Designing a minibinder against ribosome-binding factor A

The target is ribosome-binding factor A from unclassified Candidatus Dependentiae.

Target sequence: MKSVSEIKRARKESQLQRVVSQLLLEQTLDDPILKGIFVNRAELNPKKTVCTVLFYSELGKEHFEKILQHLILYKPSLRSAIAREVPGRYTPDIVFRYDDQLIKQLALENLIESLKD

Starting binder: QEEEEEPDVEVHIQYASAKASEEAREVVRRIVRKIKRALRRRGIKRYEIYIKHAGPSPNFYWVVLLRFPDGRKAALFYRASDKDLEFDLEIR

Predicted structure:
Amino acid sequence: MKSVSEIKRARKESQLQRVVSQLLLEQTLDDPILKGIFVNRAELNPKKTVCTVLFYSELGKEHFEKILQHLILYKPSLRSAIAREVPGRYTPDIVFRYDDQLIKQLALENLIESLKD
Amino acid sequence: QEEEEEPDVEVHIQYASAKASEEAREVVRRIVRKIKRALRRRGIKRYEIYIKHAGPSPNFYWVVLLRFPDGRKAALFYRASDKDLEFDLEIR
Repeated sequence: MKSVSEIKRARKESQLQRVVSQLLLEQTLDDPILKGIFVNRAELNPKKTVCTVLFYSELGKEHFEKILQHLILYKPSLRSAIAREVPGRYTPDIVFRYDDQLIKQLALENLIESLKD
Repeated sequence: QEEEEEPDVEVHIQYASAKASEEAREVVRRIVRKIKRALRRRGIKRYEIYIKHAGPSPNFYWVVLLRFPDGRKAALFYRASDKDLEFDLEIR
């Protein structure tokens, strides 16, 4: 029932997703280790203190886990870009995770779509 | 060898799924066409376009980065919910 609060959080999540995606694409040009990973979405906890960035890797979850410590090196740059471009009093902490749920959802949606033809 | 009539544009596209839909591919083609038109009007013939298509269904999005020979860049972001591919191309 709290649609206004949920709408505001969803809008901020969308802004976070945009800023993180743009910075990481830019960094990929000089850092090929980032090639092949994709930001799928960003989630804020209800208090807006933690932003979880959810990734997909075309080489699978193990590939993401291998480069996770490298991704962590970008947290300061990401926080700076977020502070500059996303309205808000405080910049959330950033956590990186693999998007297990999205991969399952996309596989199911593709299967359903292929059955329509 | 001064053949400067043809634009020198590199386009690099990545899709999160190898099974990207024809609709998603058409959006990418429209983005590329709009970028080429806008830069041609500014007399810019040499640049690189990088596009990533990602995001959860149904809120797919496209992250776009332009690189220019002088080191300047431009960035764009499009969502599936955007009806028009309007953009204000700020080169930094």

All structures and binding effects here are computed predictions, not measurements.

1. What is your best estimate: do the binder replacements K19R, S57G and Y61F together strengthen, weaken or preserve binding? They weaken it, by this estimate. On strand 3, F61 still meets target Q17 but loses the tyrosine's hydrogen bonds to target S21 and the V39 backbone. In the loops, G57 gives up a hydrogen bond to target E109, and R19 only grazes the target. Lost hydrogen bonds may be responsible, though no replacement can be singled out. The starting binder remains the parent sequence, the best design so far.

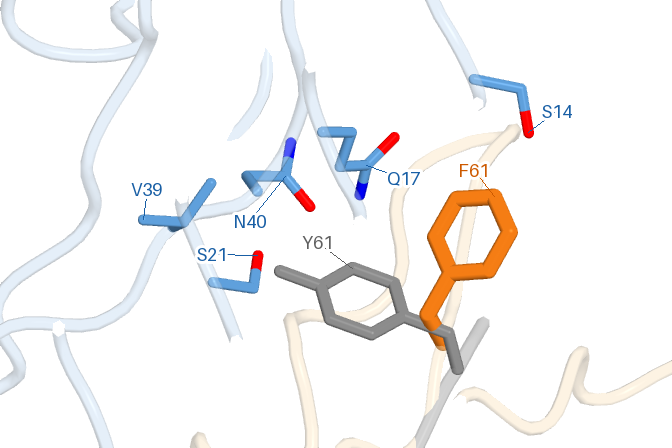
Y61F near target Q17, S21 and V39, with the old side chain gray, the new one orange and target residues blue. These views use one predicted model apiece and draw its polar contacts as dashes; the discussion ignores those that don't recur across predictions.

2. Does Y15R strengthen the binder's hold on the target? No, predicted binding gets weaker, and the parent sequence stays. Y15, on strand 1, only brushes target F38, and arginine makes similarly faint contact with target F38 and E58. These contacts do not explain the loss.

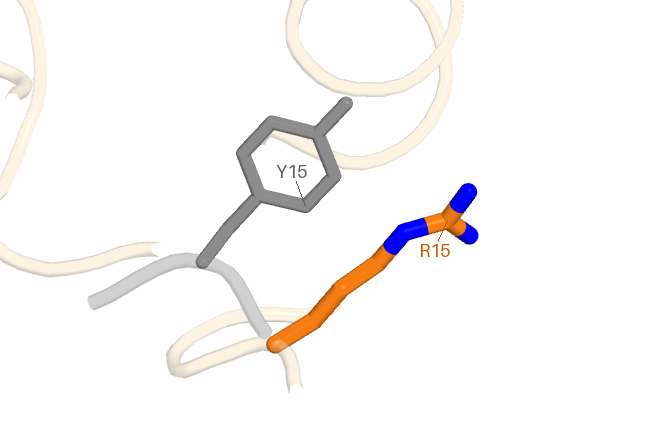
Y15R, with no target residue close enough to be drawn.

3. Would you keep the L65G mutant or drop it? Drop it; predicted binding suffers badly. L65, on strand 3, rests against L25, E26 and L29 of a target helix. With glycine, the model finds no reliable placement for the binder. Removing the side chain probably empties a hydrophobic contact and may also destabilize the strand.

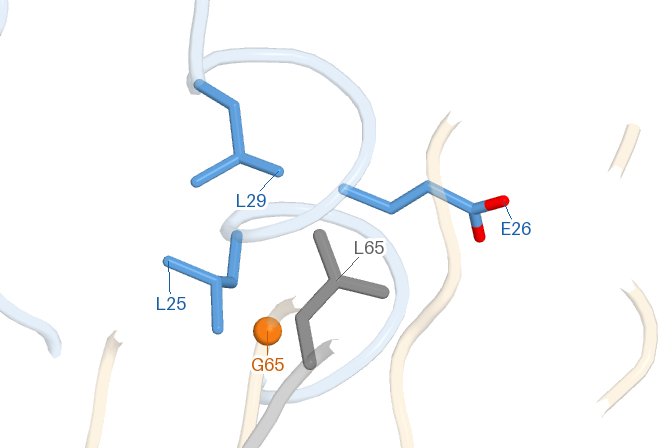
L65G beside target L25, E26 and L29.

4. Is the binder worse than the parent sequence after P56F? No, it is predicted to bind better. The loop proline lies against target N40 and L102, whereas phenylalanine leaves N40 and reaches both L102 and L106. A larger nonpolar side chain plausibly suits these leucines. P56F is carried forward.

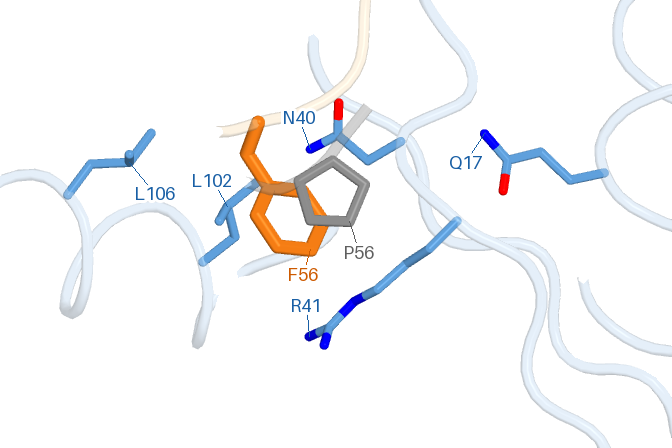
P56F near target N40, L102 and L106.

5. Is complex formation favored or disfavored by R79L? Neither; in the model it is about unchanged. R79, on strand 4, hydrogen bonds to the side chain and backbone of target S14, while leucine merely skims target Q17. Those bonds may be worth little, or gains elsewhere, such as a salt bridge from binder R92 to target E85, may compensate. The parent sequence keeps R79.

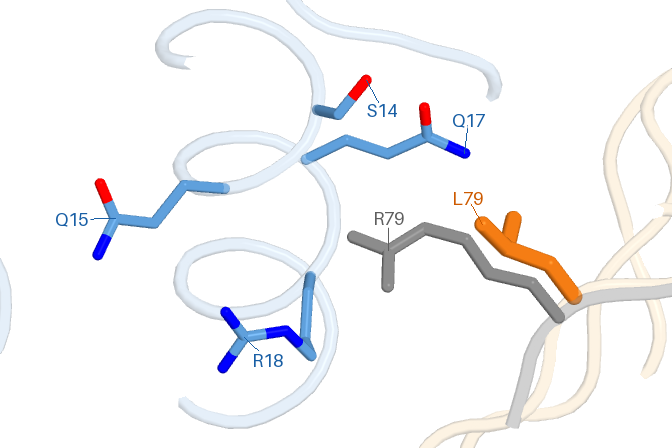
R79L near target S14, Q17 and R18.

6. Could you say whether Y61K, R67Y and R79M together tend to improve or spoil binding? They are predicted to spoil it severely, and none is kept. K61 loses the hydrogen bonds to target S21 and V39 and hardly reaches target Q17. Y67, on strand 3, touches target L29 as arginine does, and M79 has no lasting contact. Since position 79 tolerates leucine, losing Y61 is a likely cause, although this mutant cannot isolate it.

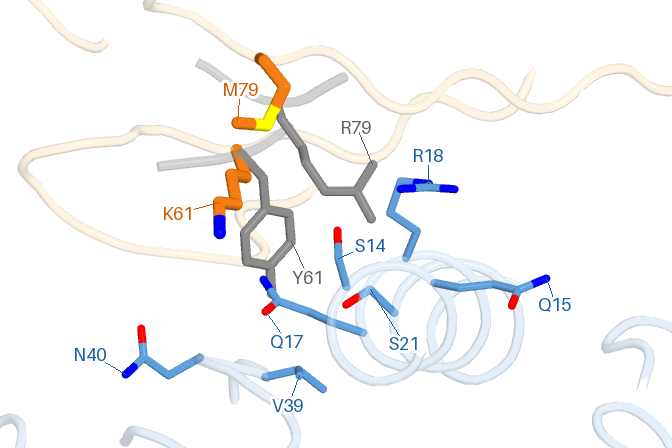
Y61K and R79M near target S14, Q17, S21 and V39.

7. By your best estimate, does V63Y strengthen, weaken or preserve binding? It weakens it greatly, by this estimate, so valine stays. V63, on strand 3, nestles against target S21, Q22 and L25. The tyrosine mutant yields no trustworthy model of the complex, suggesting that the ring is too bulky to fit between the binder's sheet and the target helix.

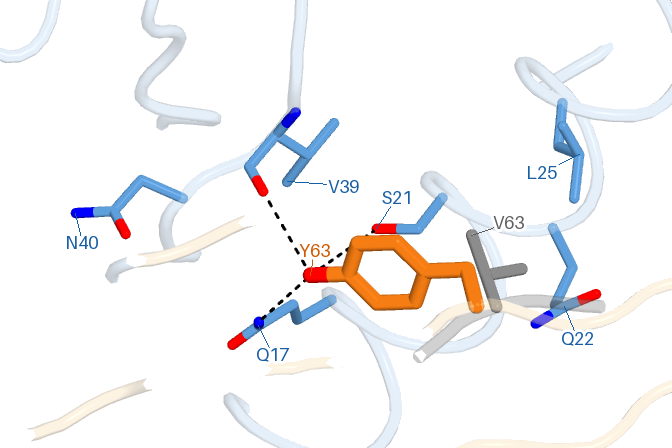
V63Y beside target S21, Q22 and L25.

8. Do F56M, L65N and R67H together strengthen the hold on the target? No, computed binding gets weaker, and the parent sequence stands. M56 retains target L102 and L106 and adds target F38 and Y56. N65 hydrogen bonds to target E26 and the Q22 backbone, and H67 also bonds to E26, but both leave target L29. Binder Y61 loses packing too. The new polar bonds may not repay the lost nonpolar contact, though the three effects cannot be separated.

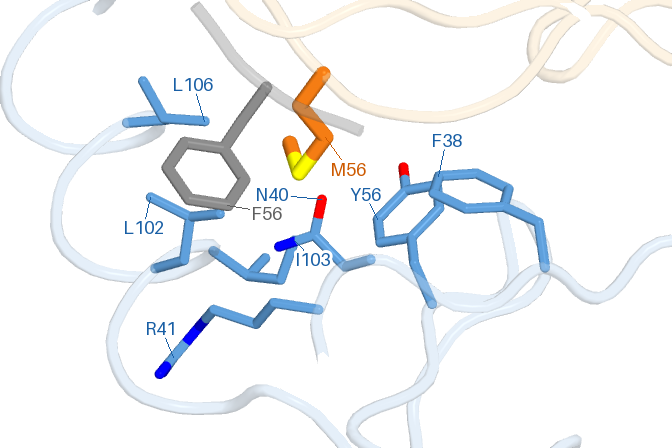
F56M near target F38, Y56, L102 and L106.

9. Would you keep the L65W mutant or drop it? Drop it; modelled binding suffers. Tryptophan meets the same target residues as leucine: L25, E26 and L29. Nearby, binder R67 gains a salt bridge to target D30, but binder K73 and F77 lose contact with target E26 and Q17, respectively. The large ring may disturb the fit around it.

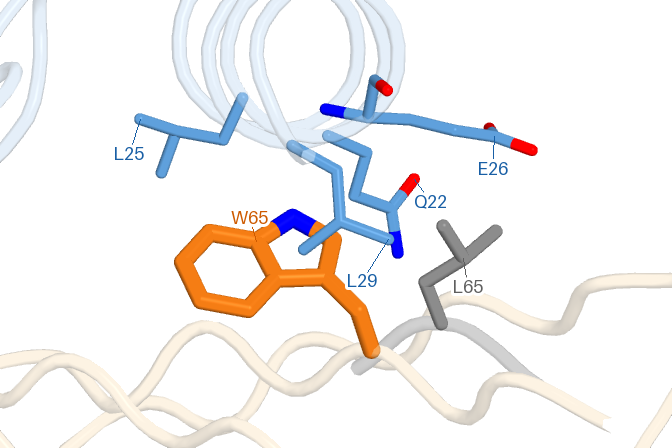
L65W beside target L25, E26 and L29.

10. Is the binder worse than the parent sequence after F56I? No, it is expected to bind better. Isoleucine gives up target L106, keeps L102 and settles against N40 and R41 on a target strand. Binder Q14 also picks up target K35. A compact, branched side chain seems to fit this corner better than a ring. I56 enters the parent sequence.

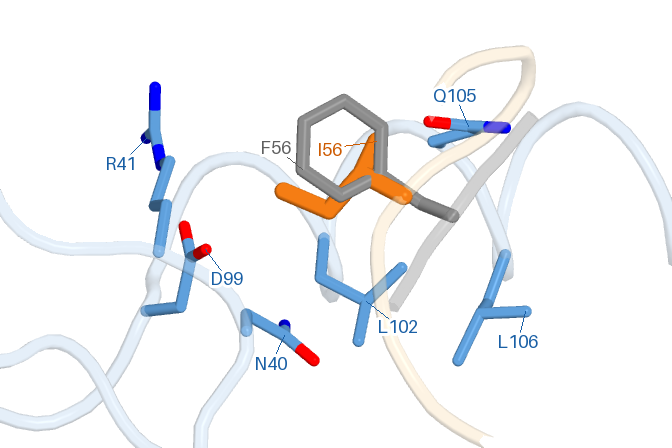
F56I near target N40, R41, L102 and L106.

11. Is complex formation favored or disfavored by K52L? Strongly disfavored, in the prediction, so lysine stays. K52, on strand 2, lays its chain along target L25 and F38 and hydrogen bonds to the backbone of target L34 and I37. Leucine retains only the F38 contact. It is shorter and has no amino group to offer backbone carbonyls, which probably explains the loss.

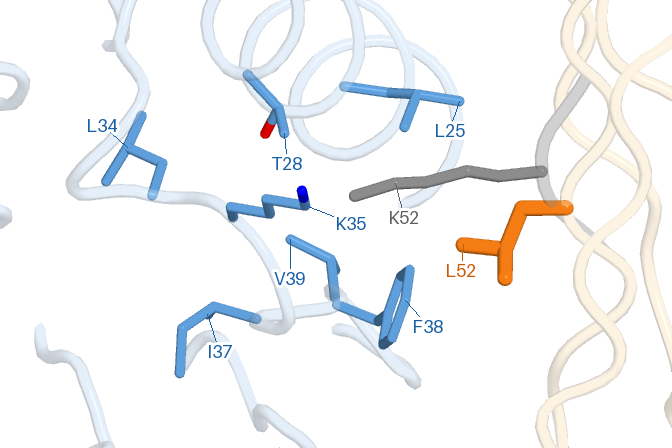
K52L among target L25, L34, I37 and F38.

12. Could you say whether S17V, V64I and F77G together tend to improve or spoil binding? They tend to spoil it, according to the model, and are not kept. V17, in a loop, gains target L106, while I64, on strand 3, loses an already faint contact. On strand 4, F77 lies against target R18 and Q22, which glycine scarcely reaches. The binder shifts position, and its A16 leaves target F38. The missing ring is a plausible but unisolated cause.

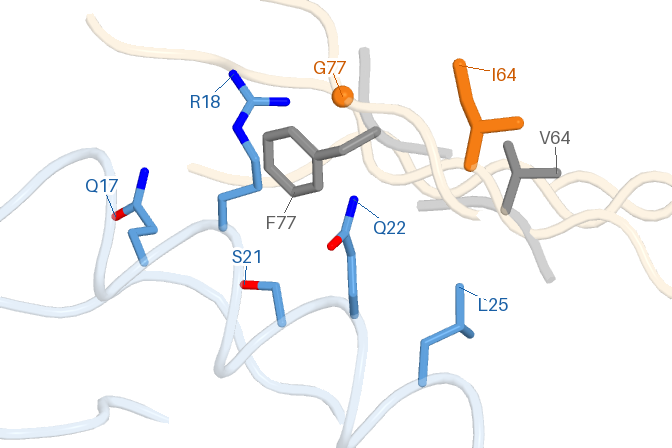
F77G and V64I near target R18, Q22 and L25.

13. What would you estimate: do Q14E, A18S and L76V together strengthen, weaken or preserve binding? They strengthen it, by this estimate. E14, on strand 1, keeps target K35 and F38 and adds a hydrogen bond to the target's G36 backbone. In the following loop, S18 keeps alanine's backbone hydrogen bond to target E58 and adds one through its hydroxyl. V76, on strand 4, grazes target Q22 as leucine does. The added bonds may account for the gain, but credit belongs to the set, and all three join the parent sequence.

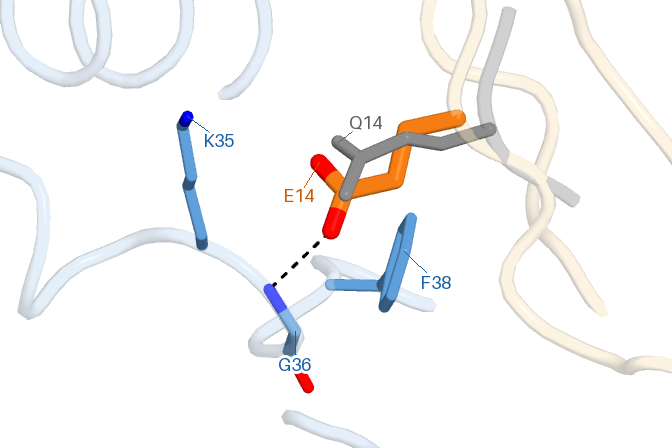
Q14E beside target K35, G36 and F38.

14. Does F77Y strengthen the binder's hold on the target? No, predicted binding gets much weaker, so phenylalanine stays. Both rings rest on target R18, but in the mutant, binder Y61 loses target S21 and its bond to the V39 backbone, and binder A54 leaves target F38. The extra hydroxyl may force a poorer fit across the interface.

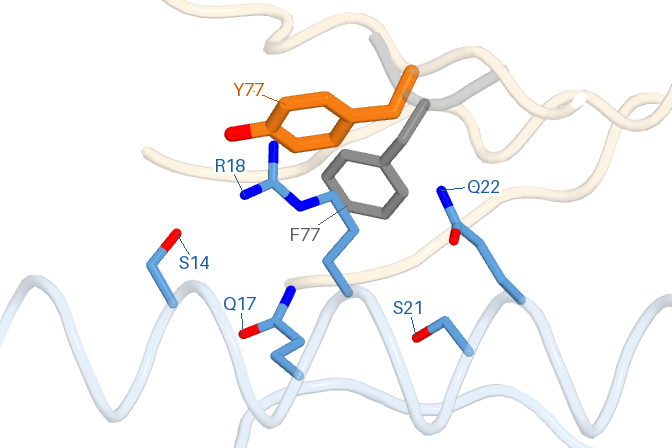
F77Y near target Q17, R18, S21 and Q22.

15. Would you keep the Y61N mutant or drop it? Drop it; computed binding suffers. In the parent sequence, Y61 contacts target Q17, S21 and V39 and hydrogen bonds to the V39 backbone. Asparagine barely reaches Q17, and new hydrogen bonds from the backbone of binder residues 54 to 56 apparently do not compensate. With the phenylalanine and lysine mutants, this suggests that the site needs both reach and a hydroxyl.

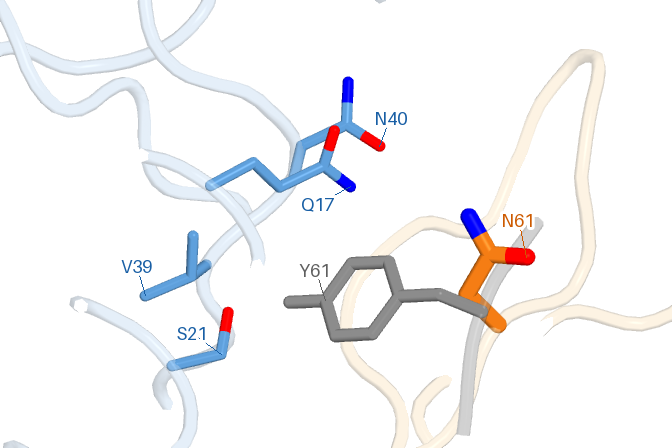
Y61N near target Q17, S21 and V39.

16. Is the binder worse than the parent sequence after I56V? No, it is predicted to bind about the same. Here isoleucine contacts target N40 and R41, while valine contacts target N40 and L102. Either branched side chain seems adequate, and the parent sequence keeps I56.

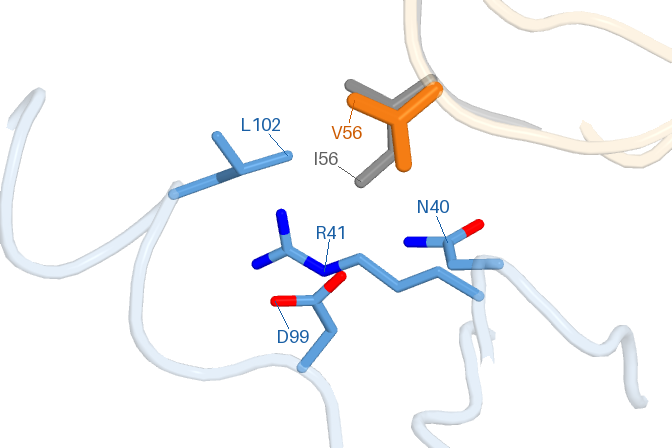
I56V near target N40, R41 and L102.

The best design comes from mutant 13 and carries Q14E, A18S, P56I and L76V. It is predicted to bind far better than the starting binder, and its interface is modelled with confidence.

Final binder: QEEEEEPDVEVHIEYASSKASEEAREVVRRIVRKIKRALRRRGIKRYEIYIKHAGISPNFYWVVLLRFPDGRKAAVFYRASDKDLEFDLEIR

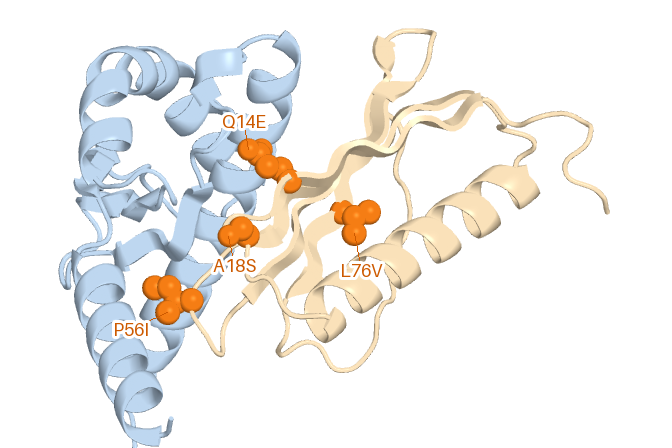
The final complex, with the target pale blue, the binder pale orange and side chains that differ from the start as orange spheres.

The predictions favor a binder sheet fitted closely to the target helix bearing S21, L25 and L29. This calls for a small nonpolar side chain at binder position 63, a medium-sized one such as leucine at 65, and phenylalanine at 77 against target R18. They also favor side chains that reach the target's backbone: binder K52 to L34 and I37, and binder Y61 to V39.

Near target N40, isoleucine or valine does best among the residues tried at binder position 56. Binder E14 and S18, favored as a set with V76, supply hydrogen bonds to target G36 and E58. Binder position 79 tolerates leucine, while Y15 is better kept despite its slight contact.

The predictions argue against aromatic bulk at binder positions 63 and 65, glycine at 65, a hydroxyl on the ring at 77, and shorter side chains that give up the hydrogen bonds of K52 or Y61.